Engineer: The target is a winged helix-turn-helix transcriptional regulator from Actinomycetota, possibly just one domain: MTKTLQMKCECDTEVPCCTAVNTEPIDPVEAASEAQAFGALGDPYRVAIVHLLAATGEPVCVVDVERHLPISQSTVSYHLKTLLEAGLVNRERRGRWSYYSLNPLRFEYLARVAGGYRQRAIAMN

The starting minibinder has 63 residues: QSFRELAEKAIEMATSRSEYENDFRSVIVMYRLAVRQGGSEEEIEELKEVLEKLKEKIKEAEQ

Computed backbone of the complex, before any changes:
């Protein structure tokens, strides 16, 4: 009848005591790569560019991207550079112009990373 | 099947060394995830094949 409900931990009683975390942290290099890829989608205009490229189904010139968005060409170029550096788009030069298309492998990567977290969340139940 | 087609498309669409390197980084993580999660031997071999092809593309682009 003298069972104690208190956990052996040094945390403040008003803050939930930490469970012992027995898993190794993610590799910092991998965490940065994931953050870059997901972070590149963390802007409404970059999402709009991705949607446009997906809907078109073929490479799109920066001029055509600008015509479909209410932002300047310099702003479009900046967003495309961000997407390119994150690996979400490919760029091909055709003469003086650059053409952009979605990179399906990078999106598959994001889907599998997110799917892995989803699976672990499901397993808790 | 579906991943092999997706990888073939992505490799065809890439035109620079940095794009092949980005693809390689993506697939290496997918490979590590598959191994950690107990993926099938077929899935793991498919990922290895794509990694080898990307290594070849990176080498060709360096020249």
């Amino acid at each position: 009848m003298t069972k104690t409900l208190q956990m052996k931990c040094e945390c403040d009683t008003e803050v939930p005591c930490c469970t012992a975390v027995n898993t190794e942290p993610i590799d910092p290099v991998e965490a940065a790569s994931e953050a870059q890829a997901f972070g590149a989608l963390g802007d409404p205009y970059r999402v709009a560019i991705v949607h446009l490229l997906a809907a078109t189904g073929e490479p799109v010139c920066v001029v055509d991207v600008e015509r479909h968005l209410p932002i300047s060409q310099s702003t479009v170029s900046y967003h495309l550079k961000t997407l390119l550096e994150a690996g979400l788009v490919n760029r091909e030069r055709r003469g003086r112009w650059s053409y952009y298309s979605l990179n399906p492998l990078r999106f598959e990567y994001l889907a599998r990373v997110a799917g892995g977290y989803r699976q672990r969340a499901i397993a808790m139940n | 099947q579906s991943f092999r087609e997706l990888a073939e498309k992505a490799i065809e669409m890439a035109t620079s060394r940095s794009e092949y390197e980005n693809d390689f980084r993506s697939v290496i993580v997918m490979y590590r995830l598959a191994v950690r999660q107990g993926g099938s031997e077929e899935e793991i071999e498919e990922l290895k094949e794509v990694l080898e092809k990307l290594k070849e593309k990176i080498k060709e682009a360096e020249q």

Where do they meet?

Analyst: Mainly along the target's helix carrying P104, L105, R106, E108, Y109, R112 and V113, and its strand at N90 to E92. The binder's first two helices cover that helix, its T15 and E19 reach the strand, and its E43 pairs with the target's R112. Every structure and outcome here is a computed view of the interface, with nothing measured in a lab.

Engineer: How do V27A and L33M together compare with the starting binder?

Analyst: They probably outperform it, and this becomes the working design. In the binder's second helix, A27 gives up valine's contact with the target's L105, which binder M30 now reaches. M33 keeps leucine's contact with target V113 and adds R112. Methionine's flexible reach may help, though neither swap is tested alone.

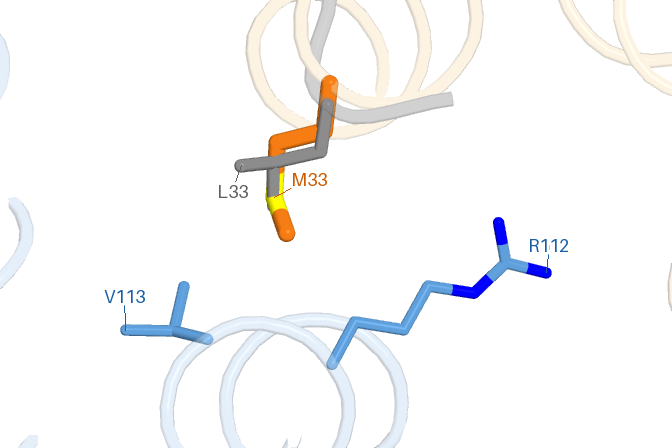
L33M beside the target's R112 and V113, with the old side chain gray, the new one orange and target residues blue. Throughout, dashed lines are the polar contacts of just the one model drawn; a bond that most other predictions lack is treated as absent in the text.

Engineer: Does a variant with A7S, N22H and M33I bind less well than the working design?

Analyst: Yes, it is predicted to, so we drop it. Position 7 only grazes the target's L105 either way. H22 gains a hydrogen bond to the backbone of target E85 and rests against A86 and G87. But the shorter, branched I33 touches V113 without reaching R112, which may outweigh that gain.

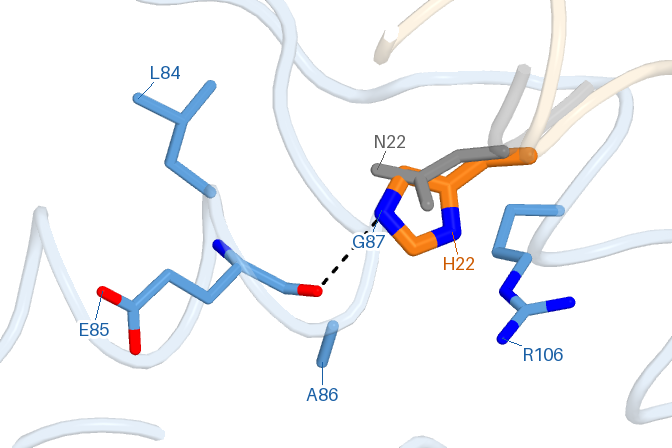
N22H near the target's L84, E85, A86 and G87.

Engineer: What is your verdict on F3W, A14E and R32M: help, hindrance or neither?

Analyst: A large predicted hindrance, with no reliable placement on the target. In the working design, F3 lies against the target's L105, E108 and R112, A14 skims N90, and R32 forms a salt bridge with E30. Added bulk, a new charge or the lost bridge could each be responsible.

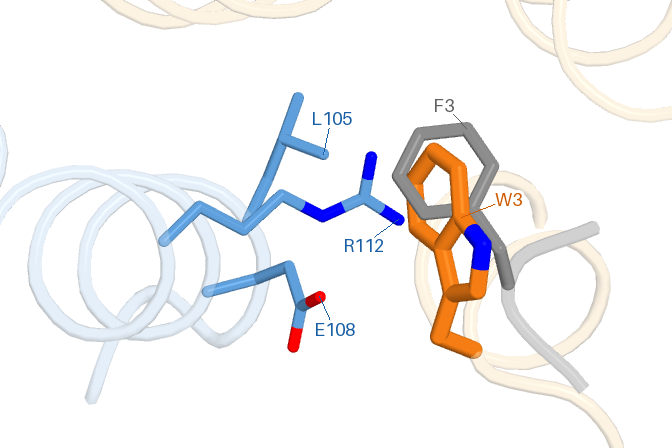
F3W by the target's L105, E108 and R112, with the variant laid onto the earlier design's pose.

Engineer: Would M30Q and M33W help or hurt the interaction?

Analyst: They are expected to hurt badly, and the binding arrangement becomes uncertain. Binder M30 spans the target's L105, E108, Y109 and R112, while M33 covers R112 and V113. A polar amide and a rigid double ring may be poor substitutes for two pliable, nonpolar chains.

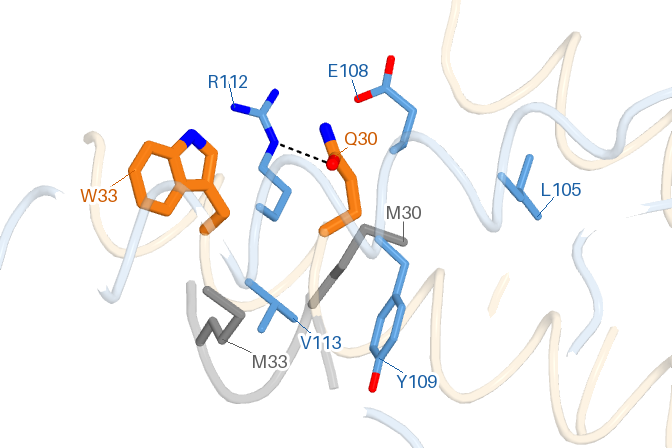
M30Q and M33W beside the target's L105, E108, Y109, R112 and V113.

Engineer: Is it correct that L6E, A10Q and M13L outperform the working design?

Analyst: Incorrect; they are predicted to fall far below it, with no dependable docking. All three original residues, in the first helix, meet the target's P104, and L6 and A10 also meet L105. Polar groups probably suit that greasy patch poorly, and E6 might repel the target's E108.

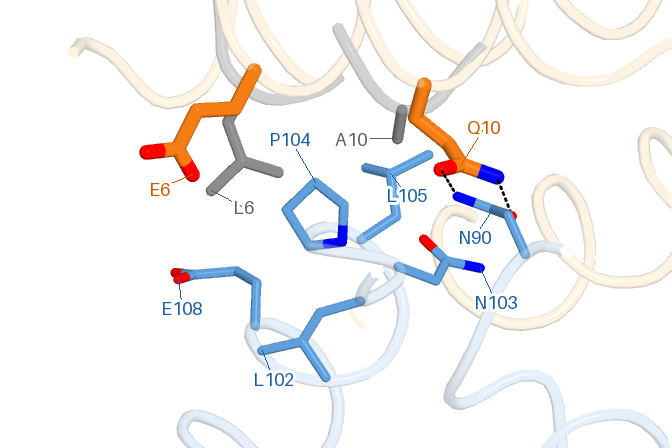
A10Q and L6E near the target's P104, L105 and E108.

Engineer: How does K48R affect the binder in this round?

Analyst: It probably matches the working design, so K48 stays. This third-helix position makes no lasting contact with the target as either residue, and the swap preserves its positive charge.

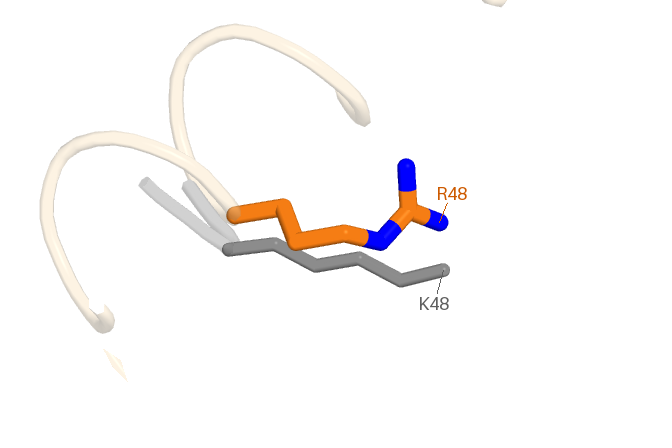
K48R, with no target residue close enough to be drawn.

Engineer: Do L6V and A10T make it bind less well?

Analyst: Yes, much less well in the prediction. The shorter V6 keeps the target's P104 but loses L105 and E108. T10 retains alanine's contacts and adds a hydrogen bond to the backbone of target L105, apparently without compensating. Both new residues also branch near the backbone, which helices tend to disfavor.

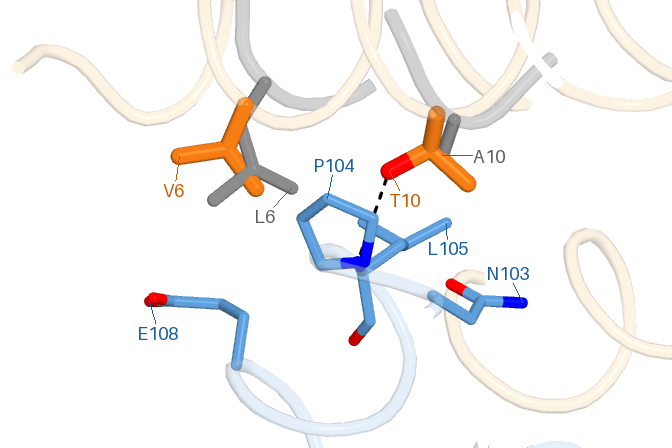
A10T and L6V against the target's P104, L105 and E108.

Engineer: And your verdict on S26T?

Analyst: A predicted help, and it joins the working design. In the second helix, threonine keeps serine's hydrogen bond to the target's R106 and its contact with Y109, while adding close contact with L105 and R106. The extra methyl probably fills spare room. Elsewhere, binder V29 meets target S33, and binder R32 and R36 form salt bridges with target D27 and E30, respectively.

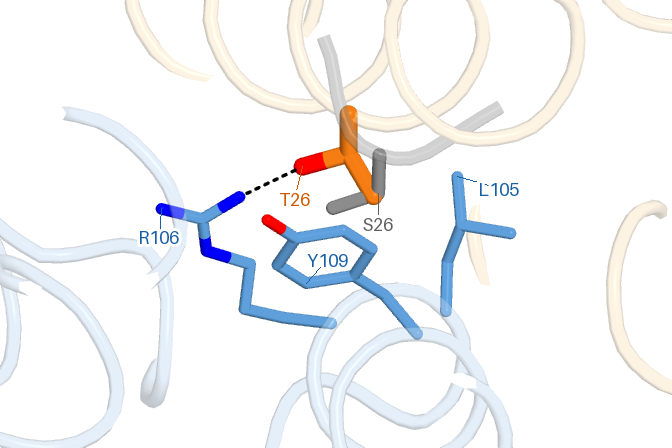
S26T among the target's L105, R106 and Y109.

Engineer: Would T15D and D23Q help or hurt?

Analyst: Hurt, and heavily, by the prediction. The binder's loop residue T15 hydrogen-bonds to the backbone of target R91; D15 loses that bond and puts negative charge beside target E92, as binder E19 now does too. The longer Q23 still touches target L105 but loses aspartate's bond to N103. The first helix also sheds contacts, despite binder N22 gaining a bond to target G87.

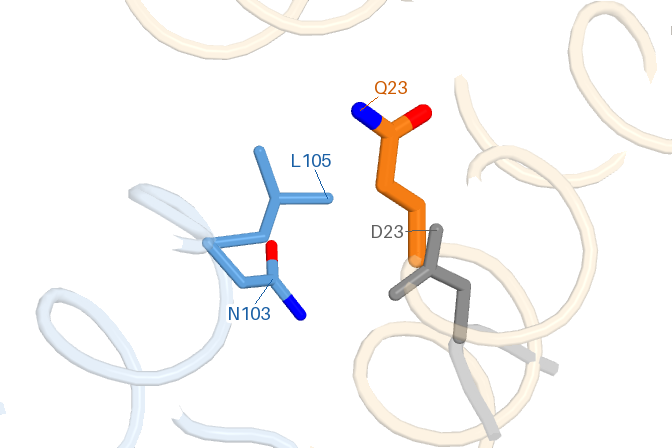
D23Q beside the target's N103 and L105.

Engineer: Is it correct that T15E with M30F outperforms the working design?

Analyst: Incorrect; it is expected to do far worse, and no trustworthy complex emerges. E15 could again bring an acid near the target's E92, while a stiff F30 ring may not fit where methionine lies along E108, Y109 and R112. Their effects can't be separated.

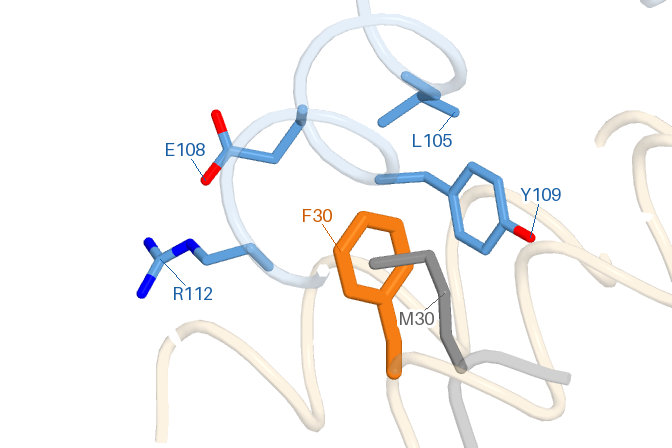
M30F near the target's L105, E108, Y109 and R112.

Engineer: How do L6F, V29K and R32N compare with the working design?

Analyst: They probably underperform it by a wide margin. F6 loses leucine's contact with the target's L105, K29 keeps target Y109 but loses S33, and N32 cannot maintain the salt bridge to D27. The hydrogen bonds from binder T15 and T26 also vanish, suggesting that the whole binder shifts.

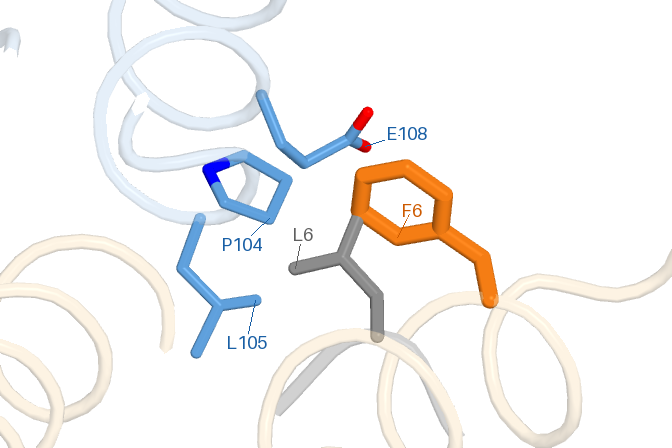
L6F against the target's P104, L105 and E108.

Engineer: Does the F3W and M30R variant bind less well?

Analyst: Yes, it is predicted to be far weaker. W3 keeps all of phenylalanine's partners, but R30 trades methionine's snug contacts for a positive charge beside the target's R112. Binder A10 also leaves target P104 and L105. Repulsion is a plausible cause, although tryptophan isn't cleared.

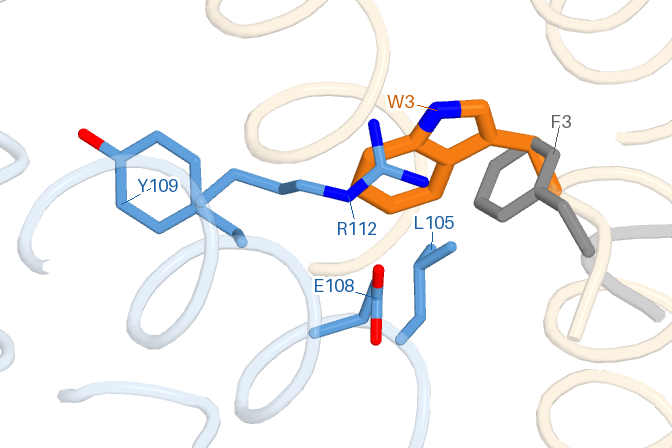
F3W near the target's L105, E108, Y109 and R112.

Engineer: Are S16D, E19Q and D23N a help, a hindrance or neither?

Analyst: A predicted help, and all three enter the working design. Loop position 16 stays clear of the target. Like the acids they replace, Q19 touches the target's N90 and bonds to the R91 backbone, and N23 bonds to N103 and touches L105. These unchanged contacts don't explain the gain. Neutral amides may be easier to bury, but no swap is isolated.

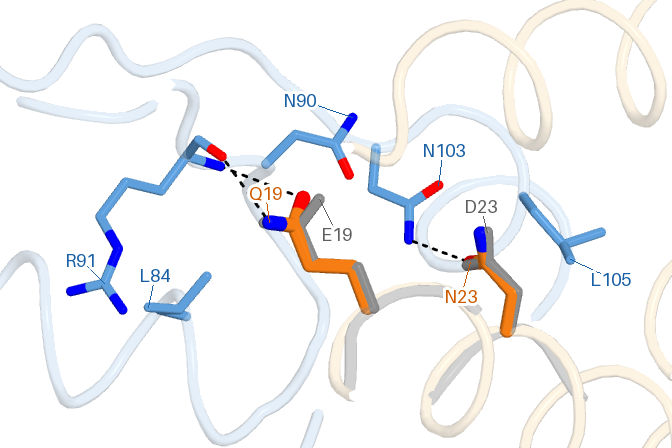
E19Q and D23N by the target's N90, R91, N103 and L105.

Engineer: Would R32H and L47Q help or hurt?

Analyst: They are expected to hurt, so we leave them out. The shorter, mostly neutral H32 loses arginine's salt bridge with the target's D27 and merely brushes E30. Q47 gains only a faint touch on target R112, and replacing leucine might also loosen the binder's third helix.

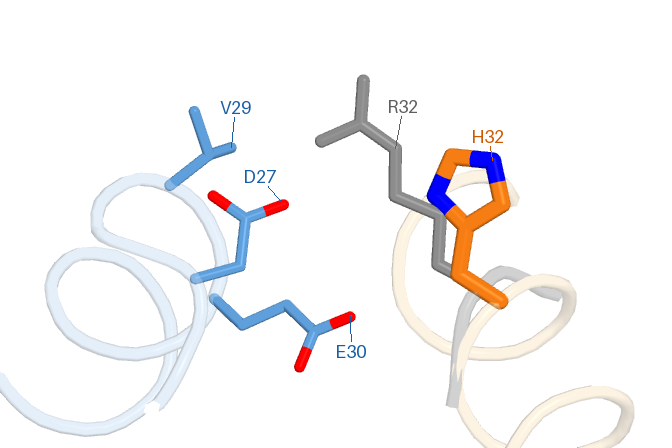
R32H near the target's D27, V29 and E30.

Engineer: Is it correct that F3E, V29F and E43W outperform the working design?

Analyst: Incorrect; the predicted result is far worse. E3 gains a salt bridge with the target's R112 but sits beside its negative E108, while W43 touches R112 without glutamate's bridge. Binder F29 adds contacts with the target's V29 and E30. Meanwhile, binder L6 loses target L105 and binder M30 loses R112, so gains at the rim may come at the center's expense.

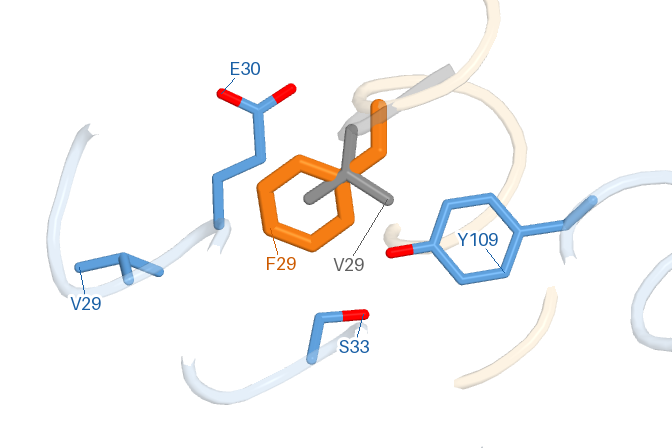
The binder's V29F against the target's V29, E30, S33 and Y109.

Engineer: How do F3N, Q19S and T26N affect the binder?

Analyst: They probably leave it far behind the working design, with no convincing bound position. N3 removes the ring over the target's L105, S19 may be too short to reach the R91 backbone, and N26 replaces the hydroxyl and methyl that meet R106 and L105.

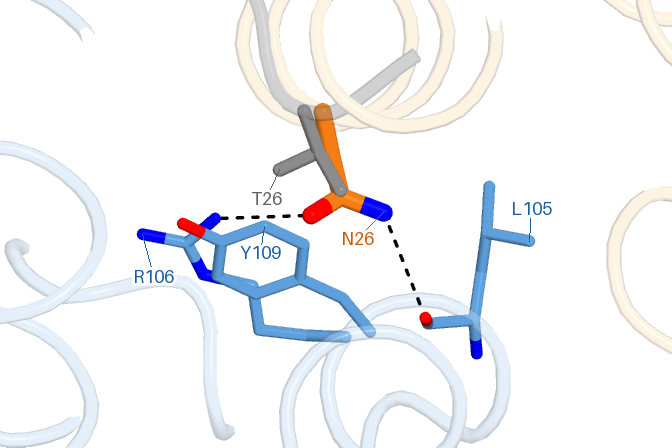
T26N beside the target's L105, R106 and Y109.

Engineer: Which design comes out best overall?

Analyst: The one carrying S16D, E19Q, D23N, S26T, V27A and L33M. It is predicted to bind far better than the start, with a confidently modelled interface: QSFRELAEKAIEMATDRSQYENNFRTAIVMYRMAVRQGGSEEEIEELKEVLEKLKEKIKEAEQ

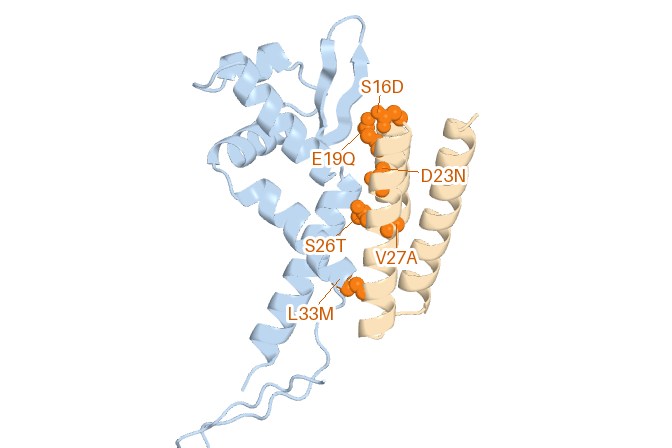
The whole final complex, with the target pale blue, the binder pale orange and side chains that differ from the start as orange spheres.

Engineer: What does this target want from a binder?

Analyst: The predictions favor nonpolar cover for the target's P104 and L105 from binder F3, L6, a small A10 and M13, with flexible methionines at 30 and 33 along target Y109, R112 and V113. Around these, they favor neutral hydrogen-bonding residues: binder T15 and Q19 to the target's R91 backbone, N23 to N103, and T26 to R106. At the edges, binder R32, R36 and E43 complement target D27, E30 and R112.

They disfavor variants with acids at binder 3, 6 or 15, near the target's E108 and E92, or arginine at 30, near its R112. Larger rings in the central patch and loss of binder R32 also accompany setbacks. Most swaps come in groups, so among the favorable ones only S26T has evidence of its own.